# Designing a nanobody against Gp35

The target is Gp35, from an unclassified Caudoviricetes virus.

Target sequence: MPRKSEGAGSKLPPFFDRQKFLHQTRNMTQMEVAEVIGKSQSYISYIKSGKVEILTNDVTPLINQGFGRAEDYINEKYL

Starting nanobody, numbered sequentially along the chain: QVQLVESGGGLVQPGGSLRLSCAASGFLSSSLINSWVRQAPGEGFEWVSSISRRGNTYDGDSAKGRFTTSRDDAKNTLYLQMSNLQPEDTGVYYCATLRLPGILTLRWSWGQGTQVTVSS

The predicted pose of the binder on its target:
Amino acid sequence: MPRKSEGAGSKLPPFFDRQKFLHQTRNMTQMEVAEVIGKSQSYISYIKSGKVEILTNDVTPLINQGFGRAEDYINEKYL
Amino acid sequence: QVQLVESGGGLVQPGGSLRLSCAASGFLSSSLINSWVRQAPGEGFEWVSSISRRGNTYDGDSAKGRFTTSRDDAKNTLYLQMSNLQPEDTGVYYCATLRLPGILTLRWSWGQGTQVTVSS
Repeated sequence: MPRKSEGAGSKLPPFFDRQKFLHQTRNMTQMEVAEVIGKSQSYISYIKSGKVEILTNDVTPLINQGFGRAEDYINEKYL
Repeated sequence: QVQLVESGGGLVQPGGSLRLSCAASGFLSSSLINSWVRQAPGEGFEWVSSISRRGNTYDGDSAKGRFTTSRDDAKNTLYLQMSNLQPEDTGVYYCATLRLPGILTLRWSWGQGTQVTVSS
């Protein structure tokens, strides 16, 4: 099984859309988003500024807690 | 969990063609994104192409003009038609699917890969 290559330095396209992510989390504090996805607040700041790509593991916990559906996070060009 | 099995790889001369297949144990039409990804020796993964649930295709720079991704829902199979192959296309080709198995889990699934070697 190949290693997953989703993340920084990956050549996979950015399937997830930053603006959609921000929209789906708009009623949450940065601390709340970080707690839900299991990351630091600085990681959330990097998402907001575009310094990191949004990964599957960032989105799945939000979907699991009812913050949108998978399609609500995916860049429209890939739908 | 879906299982993915790639096939169709082999040795081909420069300028040649191959058709890769990816047989799935689950419905590919329920996947959000179905992708072909390759890895050259000693390199990281490189995205080749994707097909969306609606059937729209998206190609990486290495594939444009030469490779075509398609999906046969009746056979539950993803295809990569490769033409005008060159030595730099050598590598292991994987299919990968982004799925929502049930409402609660968004997950990439990967096949084991099929070797493509382009050499004289």

Every structure and binding outcome here is a computed prediction, not a measurement.

## Candidate 1

Q: What does L32I/L98E/L106Q do to the starting design?

A: It is predicted to diminish binding, and no reliable pose emerges. In the starting design, CDR3's L106 rests against target F16, T56 and A70, with L98 grazing that patch, while CDR1's L32 meets target I74. Polar replacements in CDR3 may suit this largely nonpolar surface poorly.

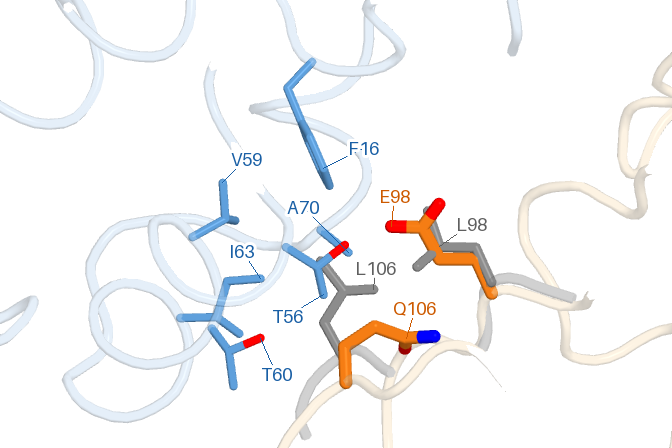
L106Q/L98E overlaid on the earlier pose near target F16, T56 and A70, with old side chains gray, new ones orange and target residues blue. The close-ups each come from a single predicted structure, whose polar contacts are dashed; only those that persist from model to model count as bonds in the text.

## Candidate 2

Q: How does Y58E/L98I/L106G fare?

A: It is a poorer predicted binder, with uncertain placement. The changes remove the CDR2 ring lying against target K77 and Y78 and the whole side chain at binder 106. Either loss could matter.

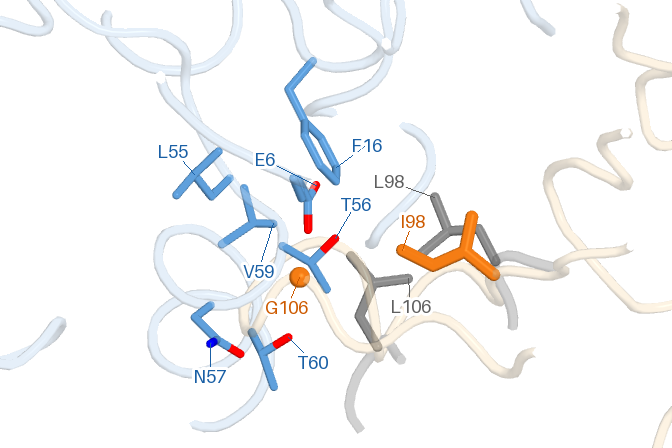
L106G/L98I overlaid on the earlier pose near target F16, T56 and T60.

## Candidate 3

Q: What follows from R53Y/Y58L/W108Y?

A: The combination is computed to be unfavorable and yields no dependable pose. Binder R53 has no lasting contact to lose, but CDR3's W108 touches target F15 and hydrogen-bonds to E6 and T56. A smaller tyrosine may not span those partners.

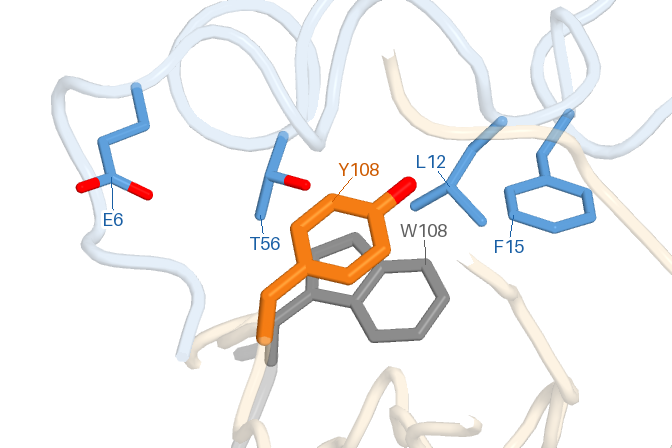
W108Y beside target E6, F15 and T56.

## Candidate 4

Q: What about S35A/Y58R/T105V?

A: This is a poorer predicted binder whose position is unresolved. Binder S35 only brushes target F15, as T105 does target T60 and N64. Arginine at binder 58 could be repelled by target K77, though its effect is not isolated.

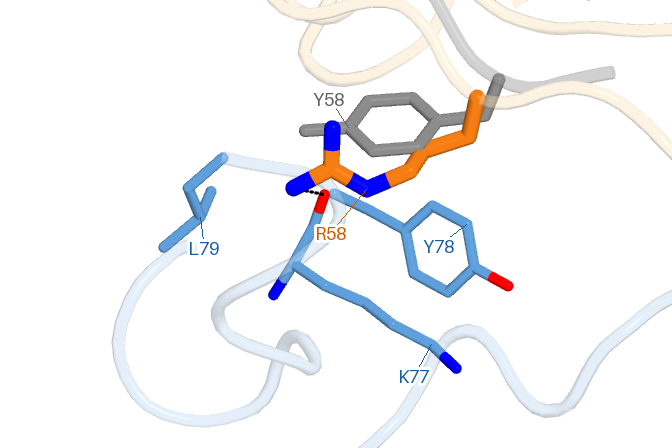
Y58R beside target K77, Y78 and L79.

## Candidate 5

Q: How does L32F/Y58Q compare?

A: It is predicted to boost binding and becomes the running best. Where leucine reaches only target I74, binder F32 also covers A70 and E71, suggesting room for a broad ring. Binder Q58 retains tyrosine's contacts with target K77 and Y78, including the hydrogen bond to K77's backbone. The framework also gains contacts with target K11 and L12, so credit cannot be assigned to one change.

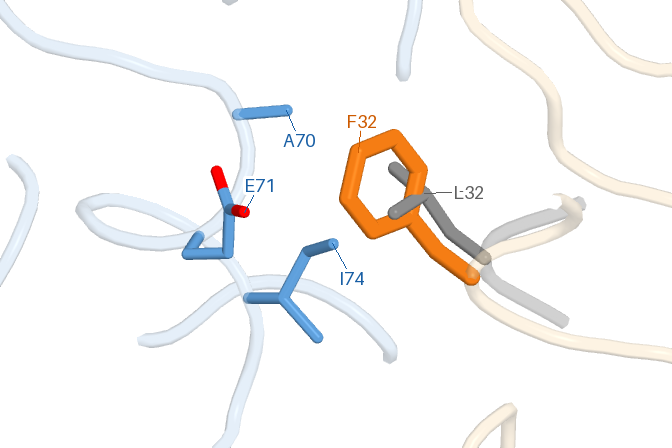
L32F beside target A70, E71 and I74.

## Candidate 6

Q: What does S35R/S52A/L104S do to the running best?

A: It is predicted to diminish binding sharply, leaving no trustworthy pose. Arginine may crowd target F15, which binder S35 only skims. The other changes alter side chains that touch target L79 (binder S52) and N64 (binder L104).

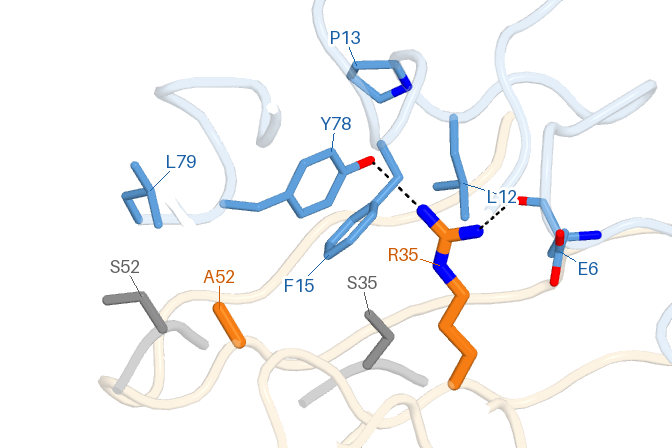
S35R/S52A near target F15, Y78 and L79.

## Candidate 7

Q: How does S31I/L104I turn out?

A: It is computed to be unfavorable. Binder 31 holds no steady contact before or after, and I104 meets target N64 as leucine does. Elsewhere, binder L106 trades target T56 for V59, and S50 replaces W47 against target Y78. These shifts do not clearly explain the decline.

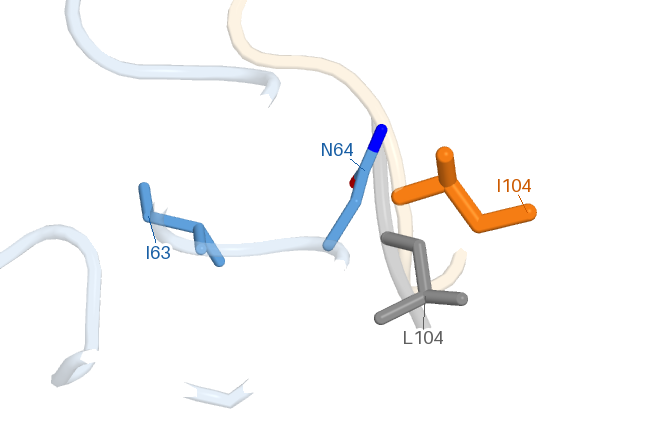
L104I beside target I63 and N64.

## Candidate 8

Q: What is the effect of F32Y/N56D?

A: It is computed to be about neutral, and the running best stays. Binder Y32 keeps the ring contacts and adds a hydrogen bond to target E71. In CDR2, D56 loses asparagine's hydrogen bond to the backbone of target L79. The gain and loss may cancel.

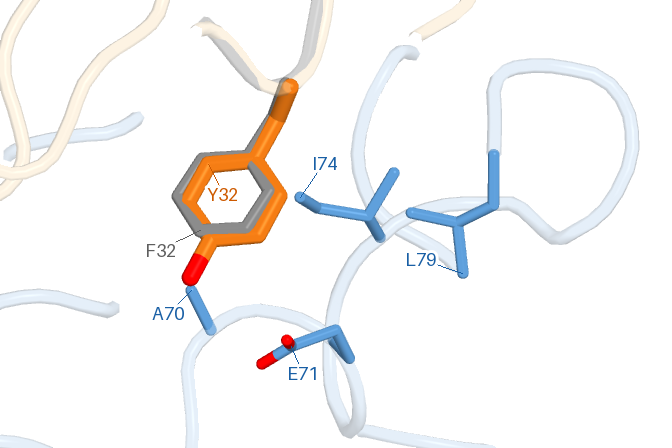
F32Y beside target A70, E71 and I74.

## Candidate 9

Q: Where does N56R/L106G/W108Y lead?

A: It gives a much poorer predicted binder with no settled pose. Shrinking binder L106 and W108 together probably strips away much of CDR3's cover over target F15 and F16. Binder N56's hydrogen bond to target L79 is also at risk.

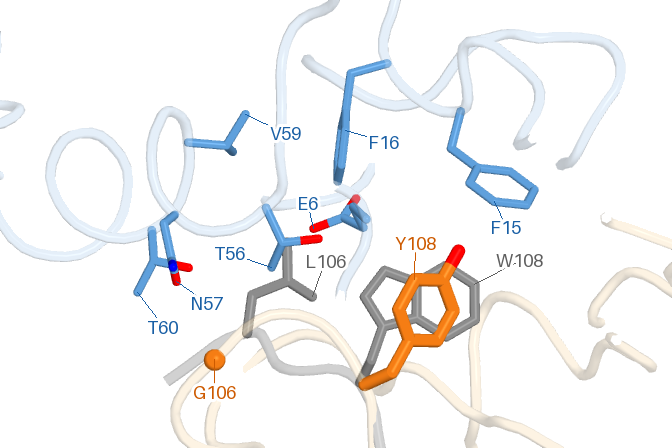
L106G/W108Y overlaid on the earlier pose near target F15, F16 and T56.

## Candidate 10

Q: How does S52D/L106S perform?

A: The pair is computed to be strongly unfavorable and cannot be placed reliably. Aspartate brings charge to a site beside target L79, while serine at binder 106 is probably too small and polar to cover target F16 and A70.

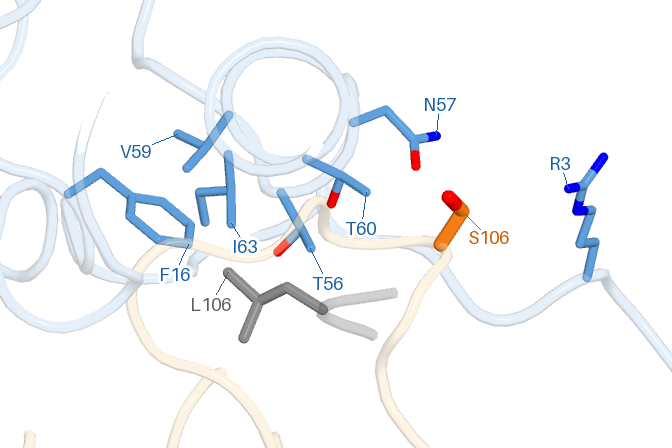
L106S overlaid on the earlier pose near target F16, T56 and T60.

## Candidate 11

Q: What comes of I33L/L98E?

A: It is predicted to diminish binding greatly, and the pose is uncertain. In the running best, binder I33 lies against target F15 and Y78, and L98 against target F16. Burying glutamate beside that ring is plausibly costly, although leucine's different branching at 33 could contribute.

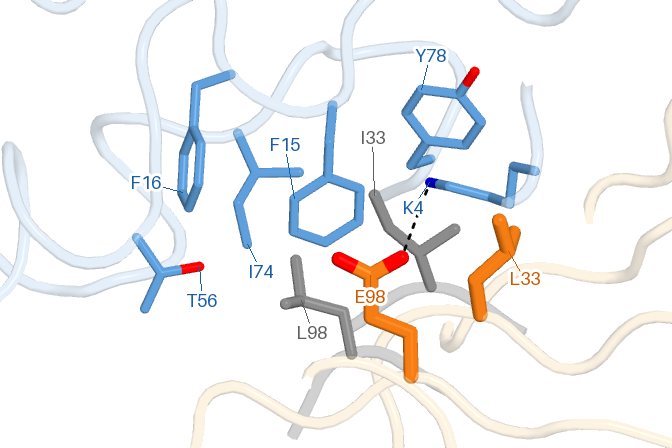
I33L/L98E near target F15, F16 and Y78.

## Candidate 12

Q: What about F32Y/W108Y?

A: This is a poorer predicted binder, without a dependable pose. Since candidate 8 accommodates binder Y32, suspicion falls on losing W108 and its contacts with target E6, F15 and T56.

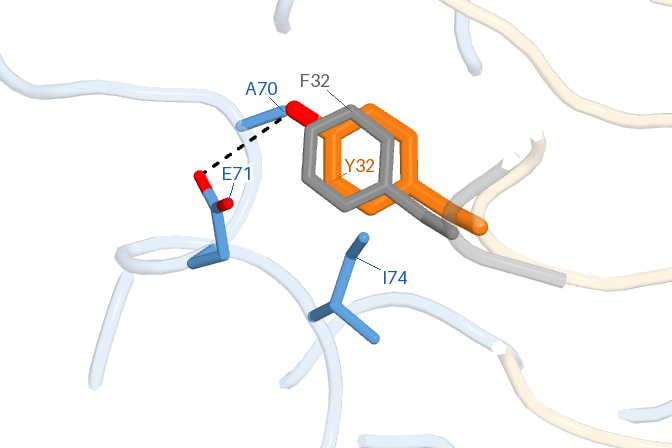
F32Y beside target A70, E71 and I74.

## Candidate 13

Q: How does S52Y/L104D compare?

A: It is computed to be highly unfavorable, with placement unresolved. Tyrosine may be too bulky where binder S52 meets target L79, and aspartate replaces the nonpolar side chain resting on target N64.

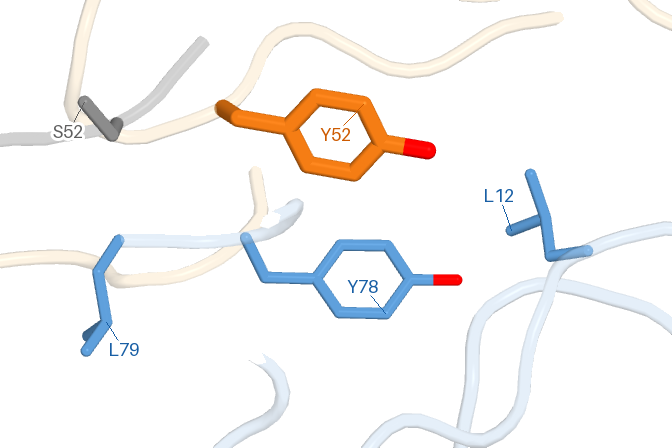
S52Y near target L12, Y78 and L79.

## Candidate 14

Q: What does F32S/T105V/L106D do?

A: It makes a far poorer predicted binder with no credible pose. Binder F32 and L106 both reach target A70, and small polar replacements likely leave that area poorly covered. The effect of T105V, near target T60, cannot be separated.

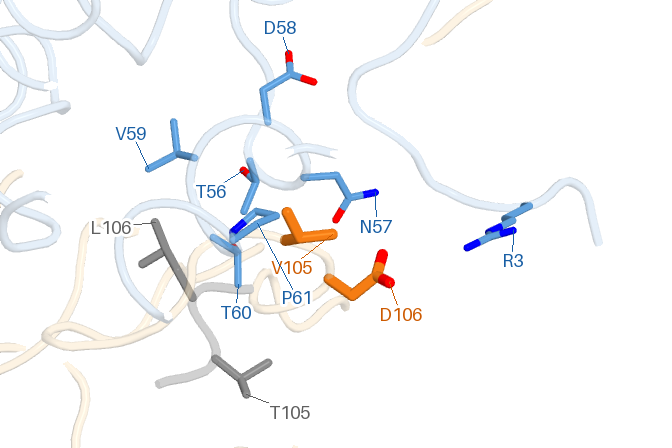
L106D/T105V overlaid on the earlier pose near target T56, V59 and T60.

## Candidate 15

Q: How does Q58D/P101I/I103G fare?

A: It is predicted to boost binding greatly and becomes the running best. Binder D58 gives up the hydrogen bond to target K77's backbone for a salt bridge with K77 and a hydrogen bond to Y78. Binder S52 also gains target Y78, while framework contacts with target K11 and L12 are lost.

Charge pairing is a plausible explanation, and the longer glutamate in candidate 2 is no clean test because it comes with L106G. Yet the CDR3 changes may matter too. I101 has no steady contact and G103 only grazes target I63, but removing proline and adding glycine could let the loop settle differently.

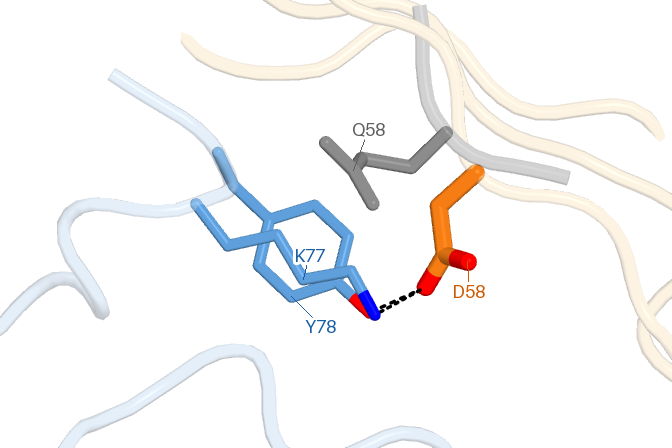
Q58D beside target K77 and Y78.

## Candidate 16

Q: What follows from S31I/R99H?

A: It is a better predicted binder, and both changes are kept. Neither position holds a steady target contact before or after. Binder L98 gains target F16 while L104 loses target N64, so the benefit may be indirect; the contacts leave it unexplained.

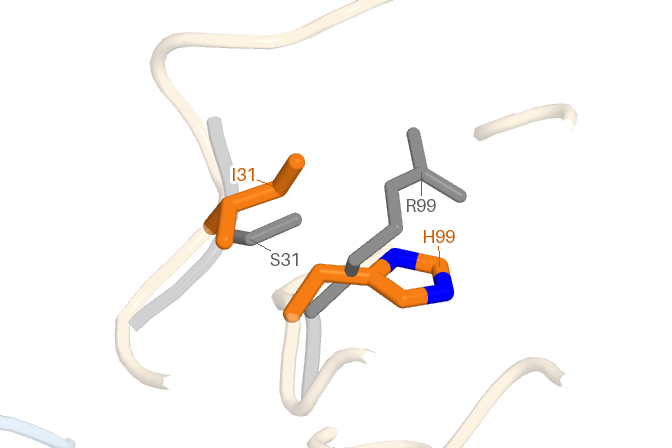
S31I/R99H, with no target residue close enough to draw.

## What Gp35 wants from a binder

Candidate 16 is the best overall, a far better predicted binder than the start, with a confidently modelled interface. It carries S31I/L32F/Y58D/R99H/P101I/I103G.

Final sequence: QVQLVESGGGLVQPGGSLRLSCAASGFLSSIFINSWVRQAPGEGFEWVSSISRRGNTDDGDSAKGRFTTSRDDAKNTLYLQMSNLQPEDTGVYYCATLHLIGGLTLRWSWGQGTQVTVSS

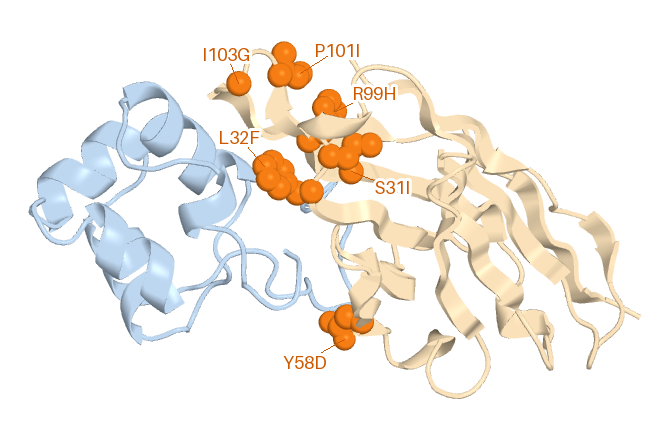
The final complex, with the target pale blue, the binder pale orange and side chains differing from the start as orange spheres.

The predictions favor nonpolar cover for the target's exposed rings and nearby helices. Binder L106 lies against target F16, I63 and A70, and its backbone hydrogen-bonds to T60. Binder W108 covers target F15 and hydrogen-bonds to T56. Binder I33 meets target F15 and Y78, L98 meets target F16, and an aromatic ring at binder 32 spans target A70, E71 and I74.

At the target's C-terminal end, they favor complementary charges and compact polar side chains in CDR2. Binder D58 pairs with target K77, and R54 with target E76. Binder S52 fits against target Y78 and L79, hydrogen-bonding to L79's backbone.

The predictions argue against small or polar residues at binder 106, glutamate at 98, tyrosine at 108, and bulk or charge at 52. Because every candidate combines changes, these single-position preferences remain inferences.